Nanobody substitutions at a helical site on an HTH cro/C1-type protein

A helix-borne phenylalanine, set among leucines and charged side chains, marks the site examined here on the target, an HTH cro/C1-type domain-containing protein. All structures and binding effects below are computed and await experimental testing.

Target sequence: MQNGRMHNRIALFRNDRNVSRRELAEAVGVNPQTIGYLERGDYNPSLELGLKIAAYFDVPVDLIFSLAPFPSLTDALRRAGDA

Starting nanobody (VHH) sequence: EVQLVESGGGLVQPGRSLTLSCAASGFTISINLLGWYRQAPGKQRELVAAVILGVTKYADSVKGRFTISRDNAKNSIYLQMNSLRPEDTALYYCAIADPESTRPGKRGSYNYWGQGTQVTVSS

The two are predicted to dock like this:
Amino acid sequence: MQNGRMHNRIALFRNDRNVSRRELAEAVGVNPQTIGYLERGDYNPSLELGLKIAAYFDVPVDLIFSLAPFPSLTDALRRAGDA
Amino acid sequence: EVQLVESGGGLVQPGRSLTLSCAASGFTISINLLGWYRQAPGKQRELVAAVILGVTKYADSVKGRFTISRDNAKNSIYLQMNSLRPEDTALYYCAIADPESTRPGKRGSYNYWGQGTQVTVSS
Repeated sequence: MQNGRMHNRIALFRNDRNVSRRELAEAVGVNPQTIGYLERGDYNPSLELGLKIAAYFDVPVDLIFSLAPFPSLTDALRRAGDA
Repeated sequence: EVQLVESGGGLVQPGRSLTLSCAASGFTISINLLGWYRQAPGKQRELVAAVILGVTKYADSVKGRFTISRDNAKNSIYLQMNSLRPEDTALYYCAIADPESTRPGKRGSYNYWGQGTQVTVSS
């Protein structure tokens, strides 16, 4: 895996749901700085923490964390919409 | 089983507004690619607007006049159509894709389509 870090969409889901780092941190039992580190990719979560975050957003874990880069949302719009 | 039900179409005069709604059942909208398409008689179906996780795309012909939105609490997608023109006359469809288009290394397309709601802009 490039750069040795997991890829994630924590910030994307958090902003889509209008959830602060503090709110998410409280829900999953970490401090807000940990959420910031996760979003930047400075820190790989434990499996348990990753599952808690995915459960908070009610999405499968592989849609929010991945060993491979996620496609851009602009590219997804182009490919799926015949745009 | 997923079902999409459009509503809000009708006959309106040029310059007026309509709001189209698309209610989804059989699953909860989360990270899906969501779209509105239209097809006028004798024309190919064309994208009007699409959205995923707050990122939007509009056809050039509707930019500034139409707005796509969603309401997760109501499991619904909307198309606000302002300053309607006769050339907007078409059957409007909503469409939803499974989240596959957002997965690494995957391609996705719309899996579910509504039956459409007719919009007619005429004096």

Numbering is sequential along each chain and follows no antibody scheme. In the starting design, the initial running best, binder Ile31 and Leu53 meet that phenylalanine, target Phe13. CDR2 also lies against target Leu73 and Leu77, while CDR3 reaches target Arg9, Asp62 and Leu63. All substitutions are in the binder.

Variant Lys57Tyr/Pro104Asn is predicted to behave as a binder equivalent to the running best. In CDR2, tyrosine rests against target Leu77 as lysine does. In CDR3, asparagine gives up proline's contact with target Phe70 and only grazes Pro71, while binder Arg107 gains contact with target Arg79. Neither substitution is kept.

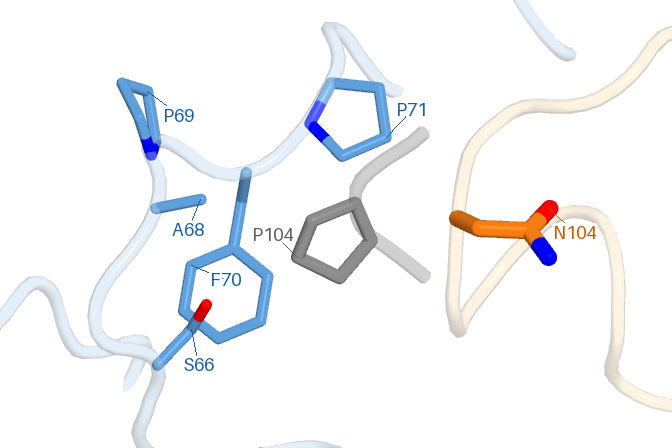
Pro104Asn near target Phe70 and Pro71, with the old side chain gray, the new one orange and target residues blue. These views use one predicted model apiece and draw its polar contacts as dashes; some don't hold up in repeat predictions, and the text doesn't count them.

The Pro104Phe variant is expected to bind about as well as the running best and is set aside. The contact with target Phe70 disappears and the new ring finds no stable partner, suggesting that this contact is dispensable.

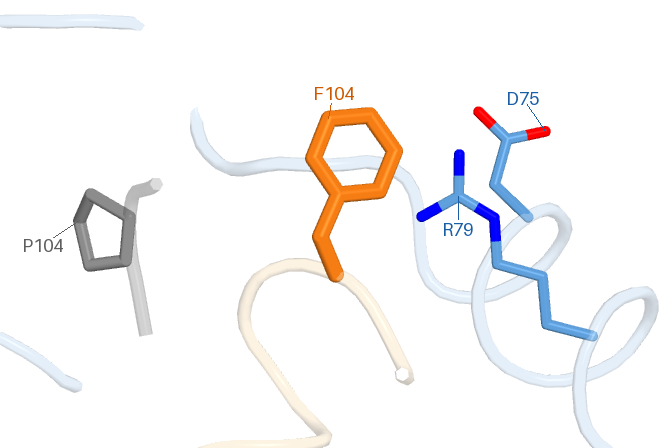
Pro104Phe with target Asp75 and Arg79, the old binder overlaid on the new pose.

Predicted binding with Val51Leu/Tyr110Arg holds. Either side chain at CDR2 position 51 only brushes target Leu77. In CDR3, arginine loses tyrosine's contact with target Ala80, apparently at little cost. The starting design remains the running best.

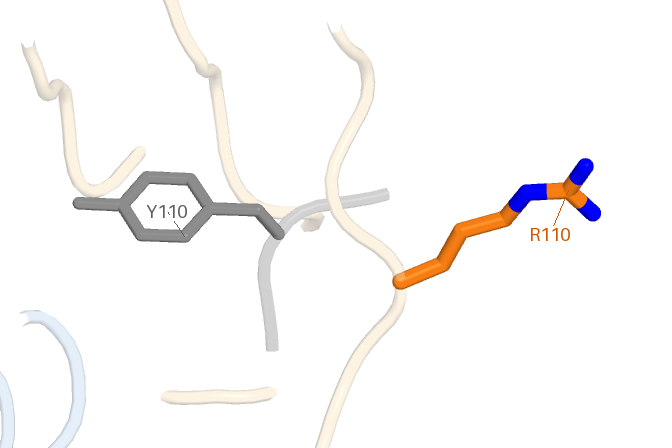
Tyr110Arg, with the old binder overlaid on the new pose and no target residue near enough to draw.

Variant Leu33Asp/Pro99Ala is modelled as a severely compromised binder and is dropped. Beforehand, CDR1 Leu33 lies against target Ala80 and CDR3 Pro99 skims target Leu63. The variant cannot be placed reliably on the target, so its contacts are unknown. The cost of burying a charge against a nonpolar surface is a plausible cause, although the two substitutions are not separated.

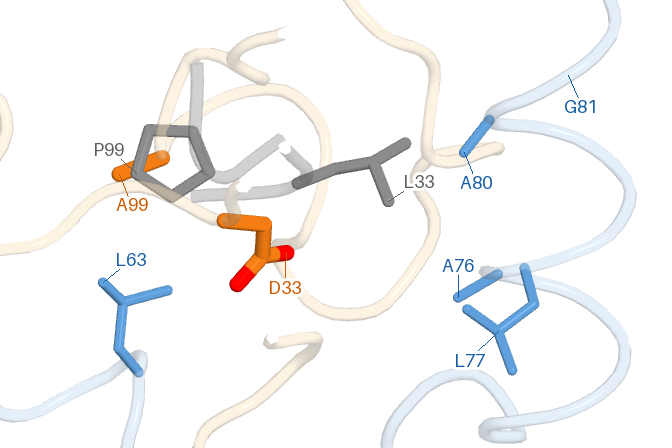
Leu33Asp and Pro99Ala with target Leu63, Ala76, Leu77 and Ala80.

The Ile31Leu/Leu33Tyr variant is predicted to bind far less avidly than the running best and is also dropped. In CDR1, the original Ile31 touches target Phe13 and Leu63, and Leu33 touches target Ala80. No dependable binding geometry emerges after the change. Altered branching at 31, a bulky ring at 33, or both may spoil the fit.

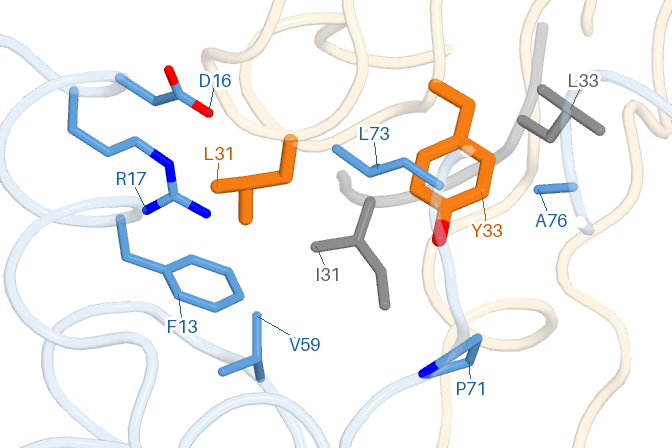
Ile31Leu and Leu33Tyr with target Phe13, Val59, Leu73 and Ala76.

Computed binding with Thr102Leu/Pro104Thr improves. CDR3 position 102 keeps its backbone hydrogen bond to target Arg9, and leucine adds a nonpolar contact with target Leu63. Binder Thr104 leaves target Phe70 and just reaches Pro71, while binder Leu33 loses target Ala80. Because earlier changes at 104 appear neutral, leucine is the likelier contributor, though it is not tested alone. This variant becomes the running best.

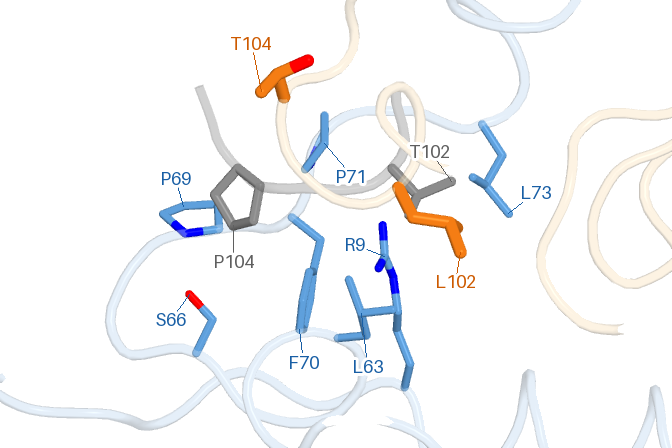
Thr102Leu and Pro104Thr with target Arg9, Leu63, Phe70 and Pro71.

Variant Ile31Glu/Leu102Tyr is predicted to be a compromised binder and is not kept. Glu31 retains contact with target Phe13 and adds Leu63, but brings a charge to these hydrophobic neighbors. Tyr102 loses both the hydrogen bond to target Arg9 and the Leu63 contact, meeting target Ala76 instead. Either change could account for the decline.

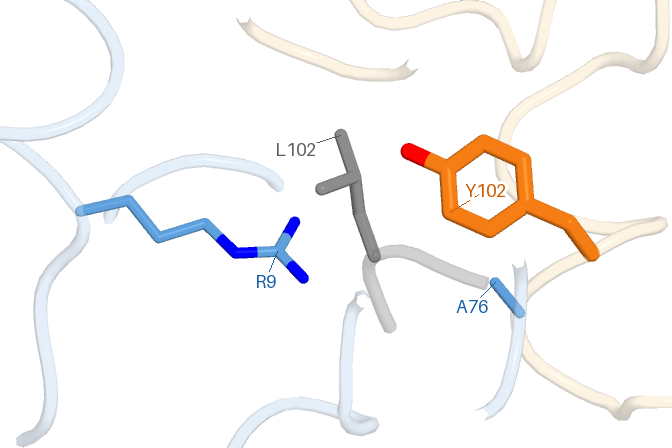
Leu102Tyr with target Arg9 and Ala76, the old binder overlaid on the new pose.

The Val55Thr/Leu102Phe variant is expected to bind less avidly than the running best. Phe102 preserves leucine's interactions and extends across target Arg9, Phe13 and Leu73. In CDR2, Thr55 still meets target Leu77, with a hydroxyl replacing one of valine's methyl groups. Crowding by the ring or polarity beside Leu77 may outweigh the wider contact, and both substitutions are discarded.

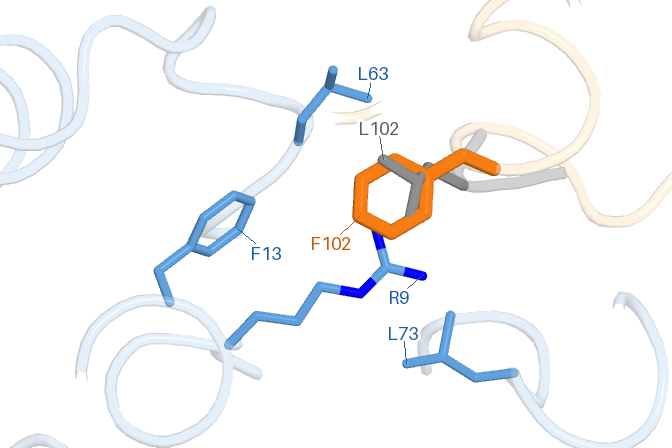
Leu102Phe with target Arg9, Phe13, Leu63 and Leu73.

Modelled binding with Arg107Val/Tyr110Met improves. CDR3 position 107 shifts from target Arg79 and Ala80 to Ala76, and position 110 loses its faint contact with Ala80. Binder Leu33 gains target Ala76 and Ala80, and binder Ile31 gains target Val59. Smaller side chains may let the helix settle closer, and removing a positive charge near target Arg79 may help. Both substitutions enter the running best, their separate contributions unresolved.

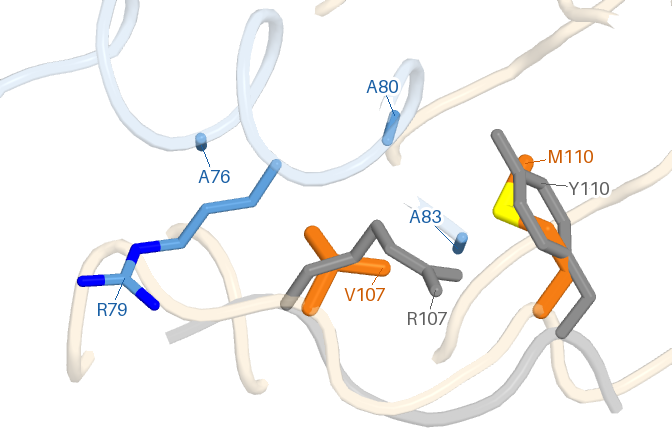
Arg107Val and Tyr110Met with target Ala76, Arg79, Ala80 and Ala83.

Variant Leu33Tyr behaves in the prediction as a compromised binder. Leucine spans target Ala76, Leu77 and Ala80, whereas tyrosine retains only Leu77, and framework Leu47 also loses target Ala80. This single substitution suggests that a compact aliphatic side chain fits the alanine-lined helix face better than a long phenolic one. Leu33 stays.

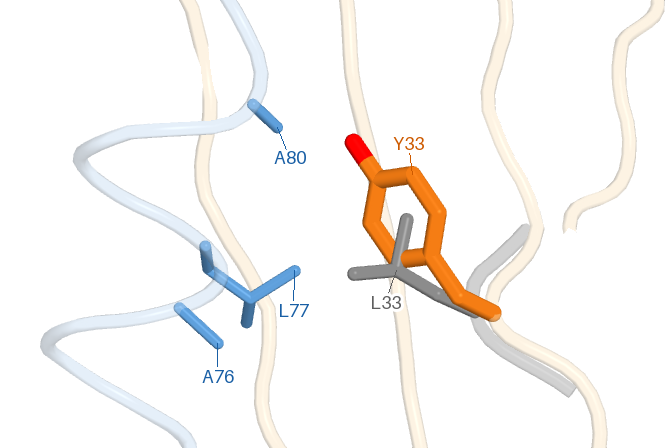
Leu33Tyr with target Ala76, Leu77 and Ala80.

The Val51Thr/Leu53Phe variant is predicted to bind less avidly than the running best and is set aside. Position 51 remains marginal to target Leu77, and Phe53 meets target Leu12, Phe13, Asp16 and Leu73 just as leucine does. However, binder Gly54 loses its backbone hydrogen bond to target Asp16, and binder Leu33 loses target Ala76. The ring may displace CDR2, although an effect of threonine cannot be excluded.

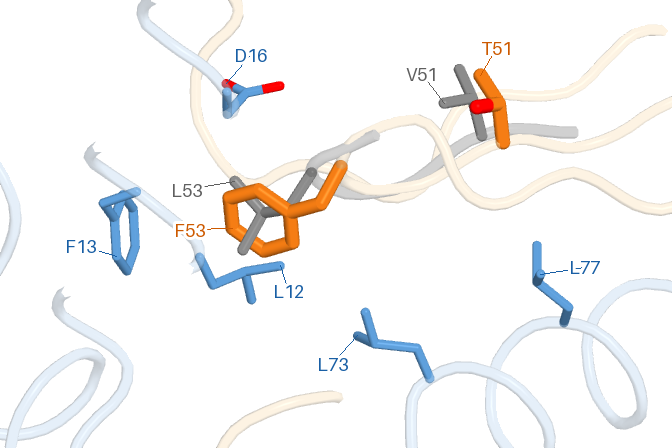
Leu53Phe and Val51Thr with target Leu12, Phe13, Asp16, Leu73 and Leu77.

Predicted binding with Ser101Val improves, making this variant the running best. In CDR3, serine grazes target Ala76, and valine only lightly touches Ala76 and Pro71, while binder Ile31 loses target Val59. These contacts do not explain the gain. The β-branched valine may restrict the loop to a favorable shape.

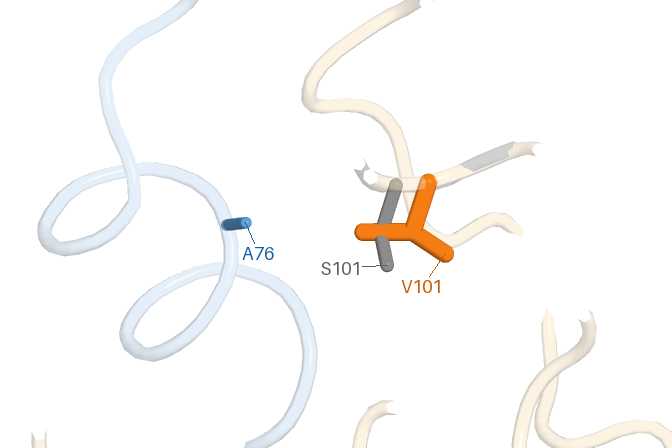
Ser101Val beside target Ala76.

Variant Leu53Trp/Val107Glu is computed to be a severely compromised binder and is dropped. Trp53 adds target Arg9 and Asp16 to leucine's contacts with Leu12, Phe13 and Leu73, but the hydrogen bond from binder Gly54 to target Asp16 again disappears. Glu107 loses valine's contacts, which in the running best are with target Arg79 and Ala80, and binder Leu33 also leaves Ala80. Bulk at 53 and charge at 107 may disturb different parts of the interface together.

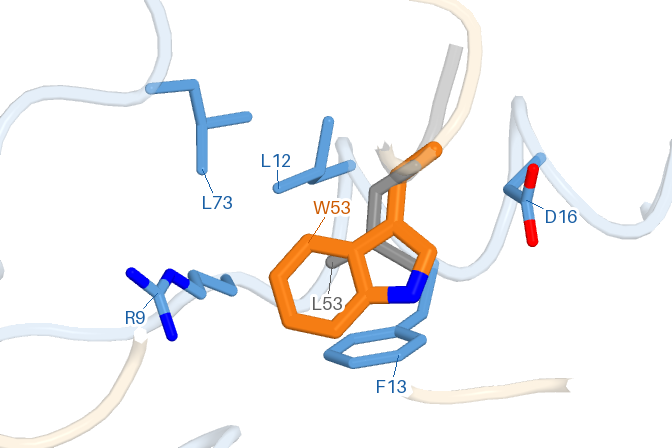
Leu53Trp with target Arg9, Leu12, Phe13, Asp16 and Leu73.

The Lys57Arg/Leu102Tyr variant is expected to bind less avidly than the running best and is not kept. Arg57 retains lysine's contacts with target Leu77 and Arg78, hydrogen-bonds to their backbone and reaches Gly81. Tyr102 keeps leucine's interactions with target Arg9 and Leu63 and adds Phe13 and Leu73. Yet binder Leu33 loses target Ala76 and Ala80, and framework Tyr37 loses its hydrogen bond to the Ala80 backbone. The larger side chains may gain local contact at the expense of the overall fit.

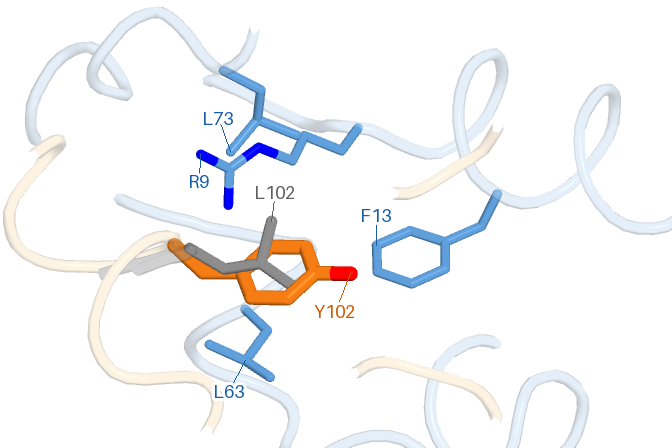
Leu102Tyr with target Arg9, Phe13, Leu63 and Leu73.

Computed binding with Met110Asn worsens, so methionine stays. Neither side chain makes a lasting target contact, but binder Leu33 loses target Ala76 and Ala80. The effect is presumably indirect, perhaps through CDR3 shape. Polarity alone is a doubtful explanation, since an earlier variant tolerates arginine here.

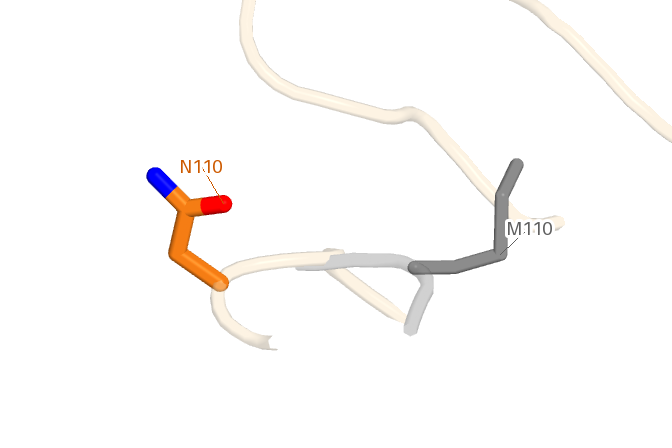
Met110Asn, with the old binder overlaid on the new pose and no target residue near enough to draw.

Variant Ser109Thr is modelled as a binder equivalent to the running best. Either small hydroxyl side chain at this CDR3 position merely brushes target Ala83, so the extra methyl group appears to offer little. Serine is retained.

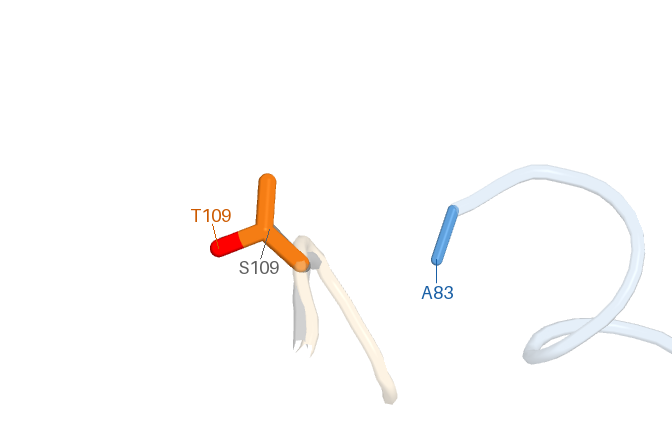
Ser109Thr beside target Ala83.

The best design overall carries Ser101Val, Thr102Leu, Pro104Thr, Arg107Val and Tyr110Met, all in CDR3. It is predicted to bind far better than the starting design, with a confidently modelled interface.

Final sequence: EVQLVESGGGLVQPGRSLTLSCAASGFTISINLLGWYRQAPGKQRELVAAVILGVTKYADSVKGRFTISRDNAKNSIYLQMNSLRPEDTALYYCAIADPEVLRTGKVGSMNYWGQGTQVTVSS

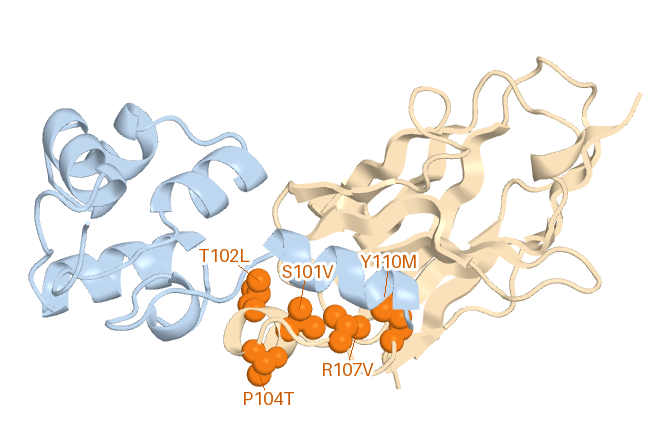
The whole final complex, with the target pale blue, the binder pale orange and side chains that differ from the start as orange spheres.

The predictions favor a binder that covers this site with medium-sized aliphatic side chains. Binder Ile31, Leu53 and Leu102 together cover target Leu12, Phe13 and Leu63, while binder Leu33, Ile52, Val55, Lys57 and Val107 line the target helix from Leu73 to Ala80. Around this largely nonpolar core, binder Arg70 and Arg103 form salt bridges with target Asp16 and Asp62, respectively. The backbones of binder Gly54, Leu102 and Gly105 hydrogen-bond to target Asp16, Arg9 and Arg79 in turn, and binder Tyr37 bonds to the backbone of target Ala80.

Valine at binder position 101 and methionine at 110 are also favored despite little direct contact, whereas 104 and 109 appear tolerant of the changes tried. The predictions disfavor tyrosine at 33 and asparagine at 110. On the evidence of paired substitutions only, they also disfavor aromatic rings at 53 and 102 and acidic residues at 31, 33 and 107. Overall, they favor side chains that preserve the fit of their neighbors over larger ones that simply touch more of the target.